Student: The target is ribosomal RNA large subunit methyltransferase H from the Patescibacteria group: MLDVTILAVGKIKEKYFAEAISEYAKRLKPYASLKFVELGSIAFKEFSREKAKNDEGKKITSYLDRNGDKYAIILDERGINFSSQKFSKYLQELNKPIVFVVGGAVGLSKEVLERADYIMTLSSFTLPHELARLVLVEQIYRAVAIASNKTYHY

The starting binder is a nanobody, numbered sequentially along its chain: EVQLVESGGGLVQPGGSLRLSCAASGFKISLHGMSWVRQAPGKGLEWIGRIEPNEDTYYNPSLKSLVTISRDNSKNTLYLQMNSLRAEDTATYYCARVRPAYGDDYSSLDAIEYWGQGTTVTVSS

Predicted complex (target, then binder):
Amino acid sequence: MLDVTILAVGKIKEKYFAEAISEYAKRLKPYASLKFVELGSIAFKEFSREKAKNDEGKKITSYLDRNGDKYAIILDERGINFSSQKFSKYLQELNKPIVFVVGGAVGLSKEVLERADYIMTLSSFTLPHELARLVLVEQIYRAVAIASNKTYHY
Amino acid sequence: EVQLVESGGGLVQPGGSLRLSCAASGFKISLHGMSWVRQAPGKGLEWIGRIEPNEDTYYNPSLKSLVTISRDNSKNTLYLQMNSLRAEDTATYYCARVRPAYGDDYSSLDAIEYWGQGTTVTVSS
């Protein structure tokens, strides 16, 4: 059984994103233990953006340090892209608890990126962080469907 | 403990081919970026190429037509296939585990976390 935590900065505000995420989380229940951990975002003005990034980064690295048994995959636009087939294979190889990290509006600090066990991207397009969370949950479901030989991925 | 042990080096004639192996222990090579690097006698380090967990490969443009990087996850082993070898390919060849790549920084030697012991290839008639 896959053990996944999604660590994200900020709450899902749009109901349609929350509902879509909930549907895929429901479909995942037979295959995975899925937990969502939401860290508070830091309000900022433009000139305090770097401070907000660093403060959010400390919250993230503090979580990762307390959960050192988990394999930390950081989502960043500059990370390595997987096909759905290769992502499924990668998750099957891990065989340990996983935490995916999704940053907030200010992005991820260098400290968070350096703490990563791996850095991946969902798309070469820039995605809003709420949409990125939805896409991540859908791709995790797709990966388990592939591993289970379900017809979802065709 | 992370260990990387290269093998398969030796003497080969010009125009020949050689396959180097890198046996890894202490981690799964399928979960990390892995690189090959070489050092010719009296020269600096030259990056050869890199393979990522998604199986994408990146090569030094000057070597791209001569080398192929692959891996066998069931044997936890990284490979470097070299073809059409020349005298200038004489070097010590190292495999390495590298930190996660991001952006276009896949050729950086600064990203190397662990080095292998090296295996020597001599191309001579």
């Amino acid at each position: 059984m896959l053990d996944v935590t999604i660590l994200a900065v900020g709450k899902i505000k749009e109901k349609y994103f929350a509902e879509a995420i909930s549907e895929y989380a429901k479909r995942l229940k037979p295959y995975a233990s899925l937990k969502f951990v939401e860290l508070g975002s830091i309000a900022f003005k433009e000139f305090s953006r770097e401070k907000a990034k660093n403060d959010e980064g400390k919250k993230i690295t503090s979580y990762l340090d307390r959960n050192g048994d988990k394999y930390a995959i950081i989502l960043d636009e500059r990370g390595i892209n997987f096909s759905s087939q290769k992502f499924s294979k990668y998750l099957q190889e891990l065989n340990k608890p996983i935490v995916f990290v999704v940053g907030g509006a200010v992005g991820l600090s260098k400290e968070v990126l350096e703490r990563a066990d791996y850095i991946m991207t969902l798309s070469s397009f820039t995605l809003p962080h709420e949409l990125a969370r939805l896409v991540l949950v859908e791709q995790i479901y797709r990966a388990v469907a592939i591993a289970s030989n379900k017809t979802y991925h065709y | 403990e992370v260990q990387l042990v290269e093998s398969g080096g030796g003497l080969v004639q010009p125009g020949g081919s050689l396959r180097l192996s890198c046996a890894a222990s202490g981690f799964k090579i399928s979960l990390h970026g892995m690189s090959w690097v070489r050092q010719a006698p009296g020269k600096g380090l030259e990056w050869i190429g890199r393979i990522e967990p998604n199986e994408d490969t990146y090569y030094n443009p000057s070597l791209k037509s001569l080398v192929t990087i692959s891996r066998d996850n069931s044997k936890n082993t990284l490979y470097l296939q070299m073809n059409s070898l020349r005298a200038e390919d004489t070097a010590t060849y190292y495999c390495a585990r590298v930190r996660p790549a991001y952006g276009d920084d896949y050729s950086s030697l600064d990203a190397i976390e662990y080095w292998g012991q090296g295996t020597t290839v001599t191309v001579s008639s």

Tutor: Every structure and binding outcome here comes from computation rather than experiment.

Student: Is the variant with E52→D and G103→E a weaker or stronger partner for the target?

Tutor: Weaker, the prediction suggests. In the starting binder, E52 in CDR2 rests against target I80 and hydrogen-bonds to target Y118, while G103 in CDR3 forms a backbone-to-backbone hydrogen bond with target R78. The variant cannot be placed reliably, so neither replacement can be singled out. The starting design stays.

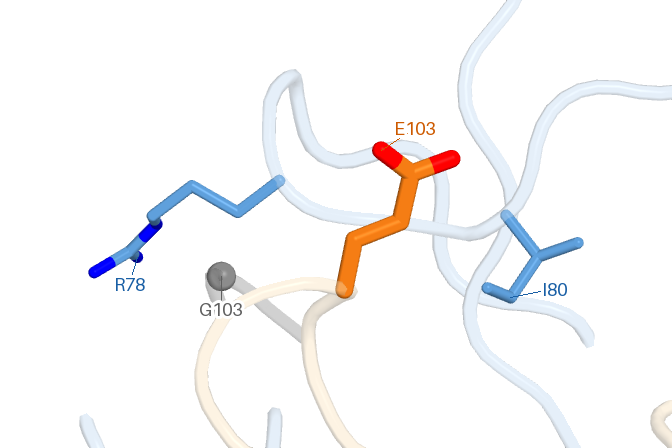
G103→E near target R78 and I80, with the variant laid onto the earlier pose, the old side chain gray, the new one orange and target residues blue. The close-ups each come from a single predicted structure, whose polar contacts are dashed; the discussion ignores those that don't recur across predictions.

Student: Are P53→A and Y102→A together an improvement or a regression?

Tutor: A predicted improvement, and both carry forward. In CDR2, A53 keeps proline's contacts with target Y90 and Y118, though not F82. In CDR3, A102 meets target R78 and I119 as tyrosine does, so the ring seems dispensable. Binder E55 gains a salt bridge to target K86, while binder L31 loses a backbone hydrogen bond to target Y71.

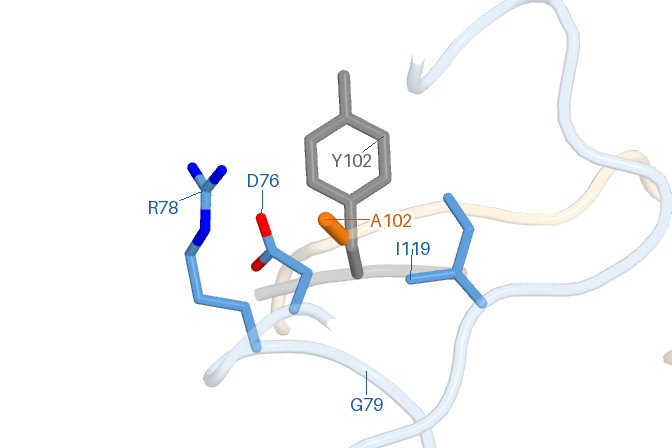
Y102→A beside target D76, R78, G79 and I119.

Student: Where does A102→K stand relative to the best design so far?

Tutor: Far behind in predicted binding, so alanine stays. It lies against target R78 and I119, and lysine would bring a long, positive side chain near that arginine. Repulsion is plausible, but there is no dependable pose to confirm it.

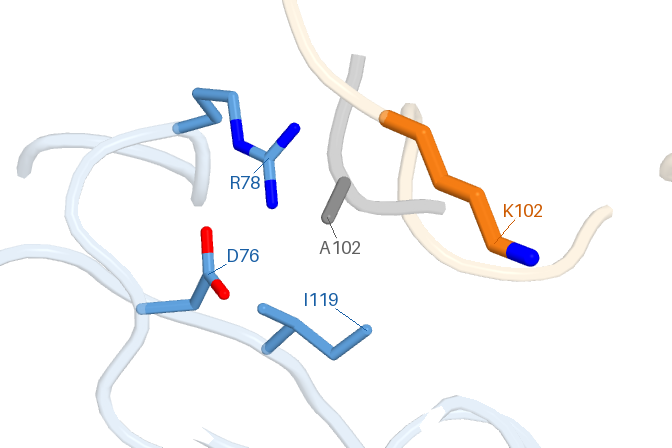
A102→K beside target D76, R78 and I119.

Student: After S30→M and E113→Q, how well does the nanobody bind?

Tutor: Better than before, by prediction, and both are kept. In CDR1, serine's hydrogen bond to target E93 gives way to methionine lying along K89 and E93 of a target helix. Binder A53 also picks up target F82. Binder position 113 makes no lasting contact either way, so methionine is the likelier cause, though this pair cannot establish that.

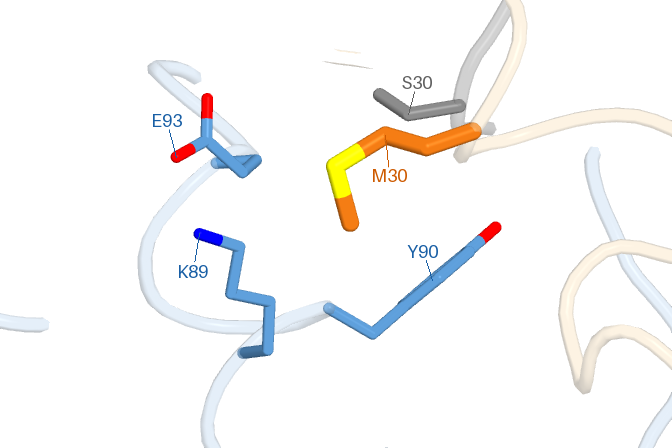
S30→M beside target K89, Y90 and E93.

Student: Does E55→K strengthen binding?

Tutor: No, predicted binding gets much weaker, with no trustworthy pose. Binder E55 in CDR2 forms a salt bridge with target K86, and reversing its charge probably turns attraction into repulsion. Glutamate stays.

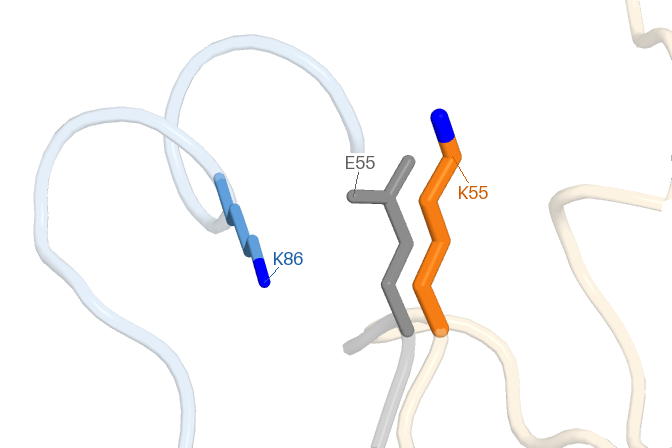
E55→K beside target K86.

Student: Is the I112→V variant a weaker or stronger partner?

Tutor: Apparently neither, as modelled. Neither side chain at this CDR3 position holds a contact with the target. Elsewhere, binder P100 gains target D117 and binder A102 loses target I119. Isoleucine is retained.

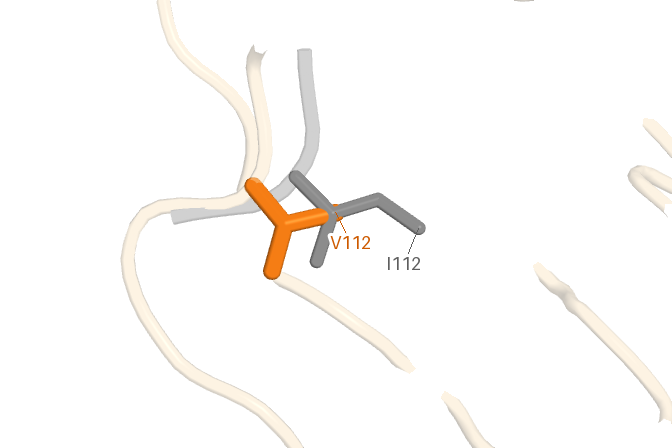
I112→V, with no target residue close enough to draw.

Student: Are A53→L and A102→M an improvement or a regression?

Tutor: A large predicted regression, so both are dropped. In the best design so far, A53 nestles among target F82, Y90 and Y118, while A102 now lies against target L113 and I119. Larger side chains may crowd these sites, but the variant's placement is too uncertain to tell.

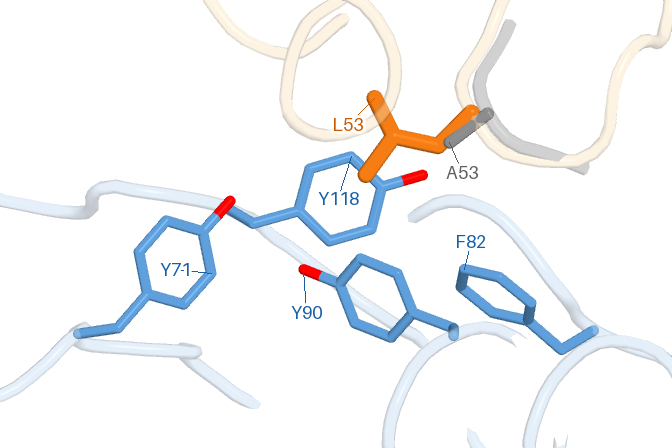
A53→L among target Y71, F82, Y90 and Y118.

Student: Where does the variant with A53→P and A102→R stand?

Tutor: Behind the best design so far, in the predictions. Proline reaches target Y90 and Y118 but misses F82. Arginine only grazes target R78, L113, E114 and I119, whereas alanine sits against L113 and I119. Binder L31 also loses a backbone hydrogen bond to target Y90. The fit seems looser, and both alanines stay.

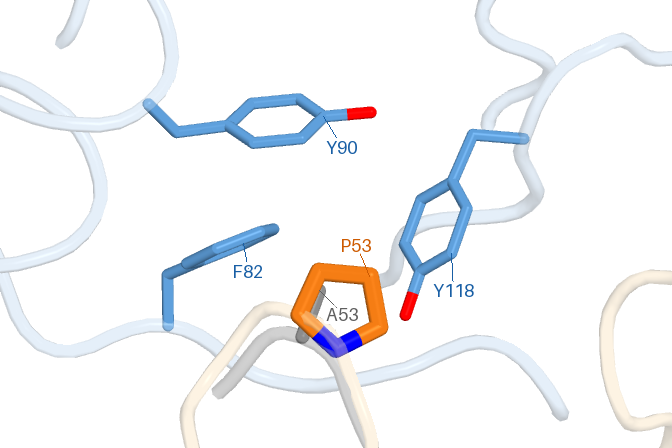
A53→P among target F82, Y90 and Y118.

Student: After T57→I, how well does the nanobody bind?

Tutor: It is expected to bind about as well as before. This CDR2 position has no persistent target contact with either side chain. Binder E55 adds some packing against target K86, without evident benefit, and threonine stays.

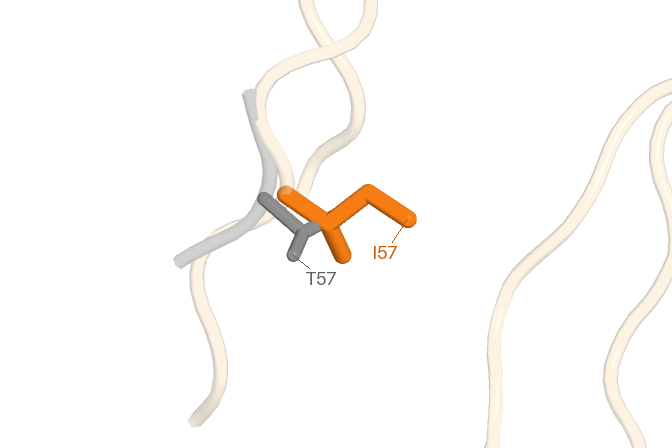
T57→I, with no target residue near enough to show.

Student: Do A53→F and Y106→L strengthen binding?

Tutor: No, computed binding gets much weaker, and neither is kept. Binder A53 already reaches three aromatic target residues, so another ring may not fit. Binder Y106 in CDR3 only brushes target I80, though it could support its own loop. Without a reliable pose, both ideas remain inferences.

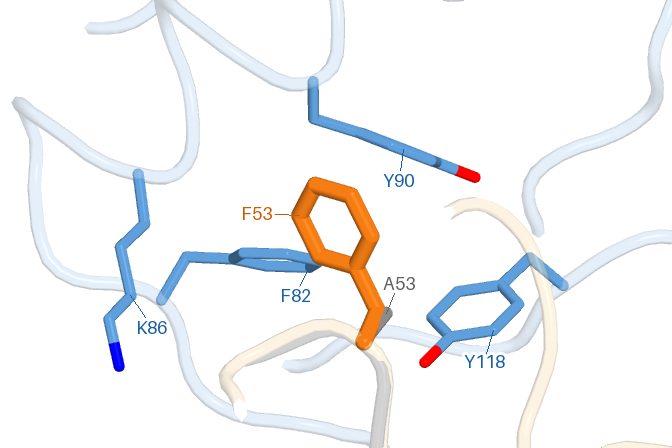
A53→F among target F82, K86, Y90 and Y118.

Student: Is the variant with L31→D and E52→R a weaker or stronger partner?

Tutor: Much weaker, it appears from the prediction, and it is set aside. Binder L31 in CDR1 leans on target Y90 and L94, so aspartate would put a charge on a hydrophobic patch. Arginine could disrupt the contacts of binder E52 with target I80 and Y118. No convincing pose emerges, and either replacement could be responsible.

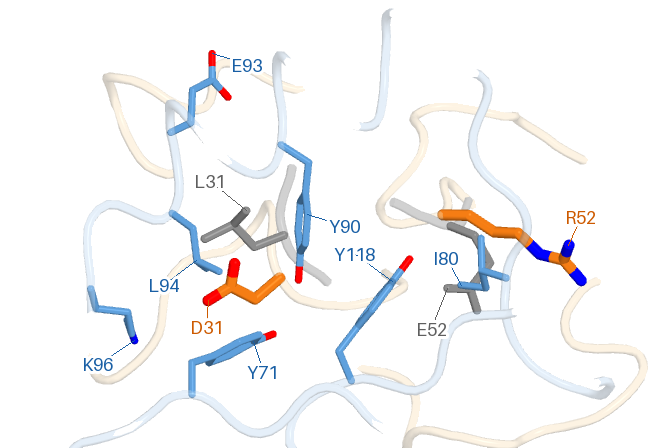
L31→D and E52→R near target Y71, I80, Y90, L94 and Y118.

Student: Are M30→S and A102→R an improvement or a regression?

Tutor: A predicted regression, so neither carries forward. Serine recovers its hydrogen bond to target E93 but gives up methionine's packing, and arginine keeps target L113 but loses I119. Binder L31 regains its bond to target Y71, yet binder K28 loses a salt bridge to target E93, and binder A53 parts from target F82.

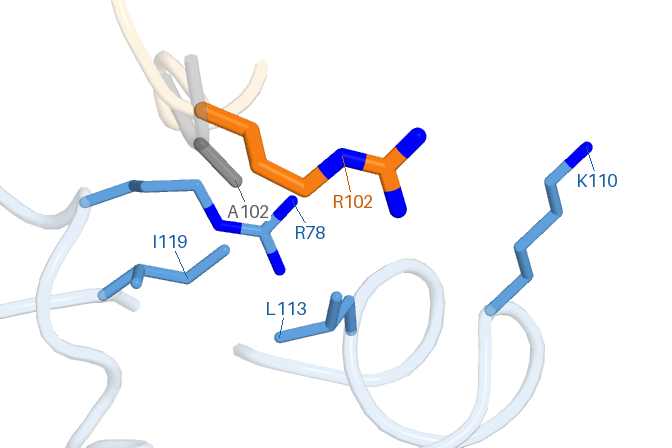
A102→R beside target R78, K110, L113 and I119.

Student: Where does H32→K stand relative to the best design so far?

Tutor: Far ahead in predicted binding, and it is adopted. Histidine at this CDR1 position only skims target Y71 and Y118. Lysine hydrogen-bonds to the backbone of target D117, in a loop. Its long, flexible chain presumably carries a donor to a carbonyl that histidine cannot readily reach.

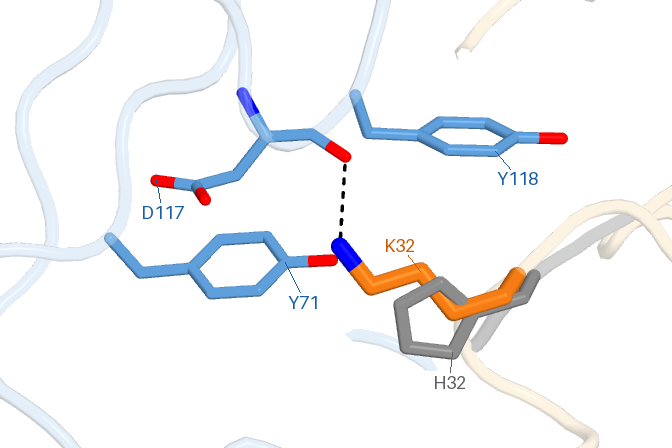
H32→K beside target Y71, D117 and Y118.

Student: After K32→Y, how well does the nanobody bind?

Tutor: Much less well, by prediction. Tyrosine settles against target Y71, but the hydrogen bond to target D117 disappears. Aromatic packing seems a poor substitute for that polar link, so lysine stays.

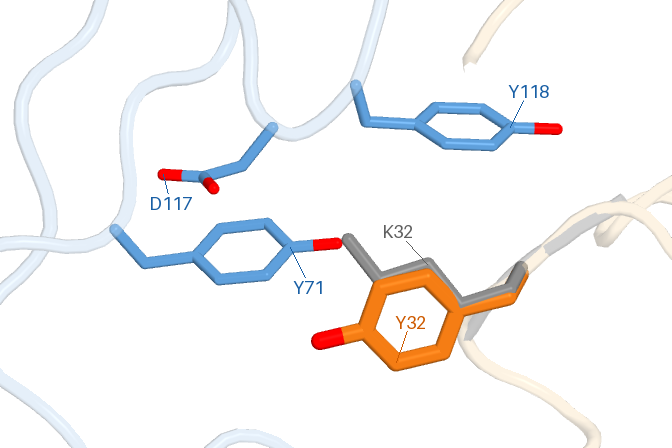
K32→Y beside target Y71, D117 and Y118.

Student: Do A53→L and N54→W strengthen binding?

Tutor: No, modelled binding gets much weaker, and both are discarded. Leucine keeps alanine's three aromatic neighbours but loses its backbone hydrogen bond to target Y118. Binder N54 fits against target I80 and F82 and hydrogen-bonds with target N81 and K86; tryptophan trades all that for packing against target K86 and K89. Binder E52 also loses target I80, and binder E55 its salt bridge, suggesting a disturbance across CDR2.

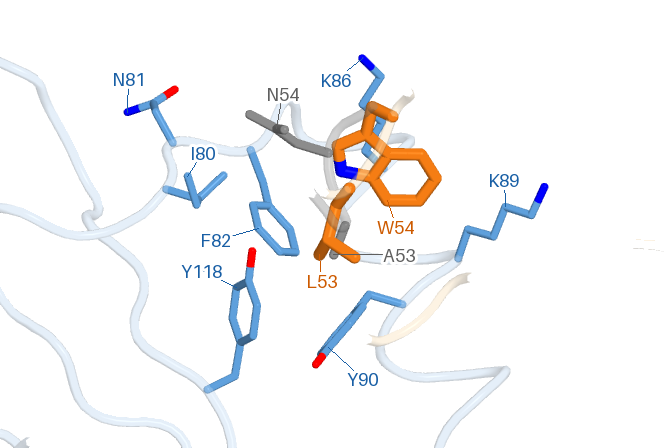
A53→L and N54→W near target I80, N81, F82, K86, K89, Y90 and Y118.

Student: Is the variant with A53→L and G103→D a weaker or stronger partner?

Tutor: Much weaker in the predictions, so neither is kept. Leucine may crowd the target's aromatic cluster. Binder G103 bonds to the backbone of target R78, perhaps in a conformation that suits glycine better than aspartate. The variant has no well-defined pose to settle this.

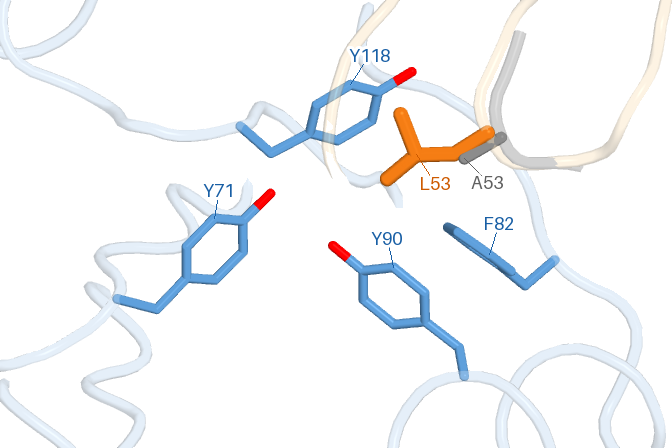
A53→L near target Y71, F82, Y90 and Y118.

Student: Is A53→T an improvement or a regression?

Tutor: A large predicted regression, so alanine stays. Threonine still touches target F82, Y90 and Y118 and hydrogen-bonds to Y118, but binder E52 loses its own bond to that tyrosine. Binder L31 and P100 gain contacts with target E93 and D117, respectively. The contacts hardly explain so large a drop, though a branched, polar side chain may fit poorly here.

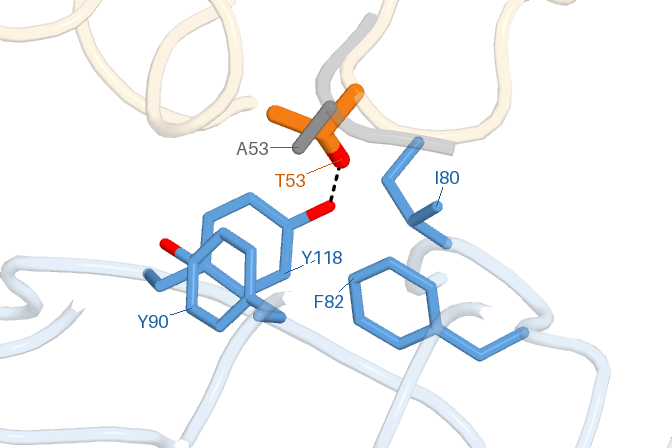
A53→T among target I80, F82, Y90 and Y118.

Student: Where does the variant with K32→Y and P100→L stand?

Tutor: Far behind the best design so far, as computed, and it is dropped. Tyrosine forfeits lysine's bond to target D117 and makes only glancing contacts. In CDR3, proline covers target Y118 and I119, whereas leucine meets only I119, and binder G103 loses its bond to target R78. Proline's rigidity may help position that loop, but K32→Y is already very costly alone.

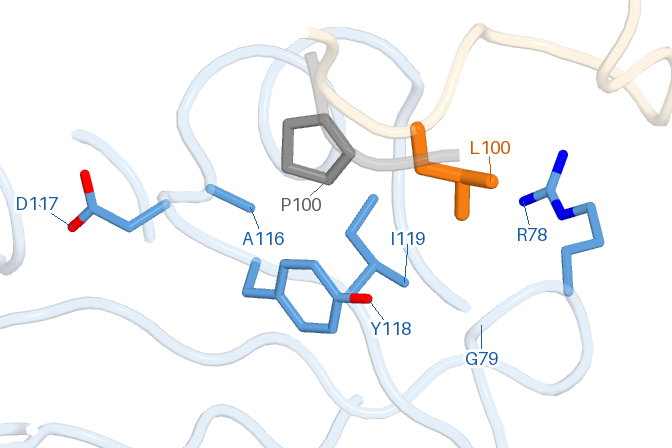
P100→L near target R78, D117, Y118 and I119.

Student: Which design is best overall?

Tutor: The one carrying S30→M, H32→K, P53→A, Y102→A and E113→Q. It is predicted to bind far better than the start, with a confidently modelled interface. Its sequence is: EVQLVESGGGLVQPGGSLRLSCAASGFKIMLKGMSWVRQAPGKGLEWIGRIEANEDTYYNPSLKSLVTISRDNSKNTLYLQMNSLRAEDTATYYCARVRPAAGDDYSSLDAIQYWGQGTTVTVSS

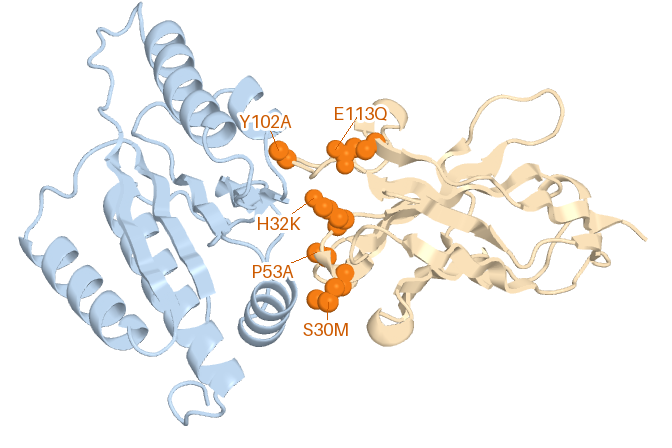
The whole final complex, with the target pale blue, the binder pale orange and side chains that differ from the start as orange spheres.

Student: What does this target want from a binder?

Tutor: In CDR1, the predictions most clearly favor lysine at 32, reaching the backbone of target D117. Beside it, hydrophobic L31 and M30 lie against the target helix, and K28 pairs with target E93.

In CDR2, they favor a small alanine at 53 against target F82, Y90 and Y118, flanked by the hydrogen-bonding E52 and N54, with a negative charge at 55 for target K86. In CDR3, they favor P100 and a small A102 against target I119, with G103 bonding to the backbone of target R78.

Single replacements argue against lysine at binder position 55 or 102, threonine at 53 and tyrosine at 32. Bulky residues at 53 or 54 and acidic ones at 31 or 103 also look unfavorable, though that evidence comes only from paired replacements.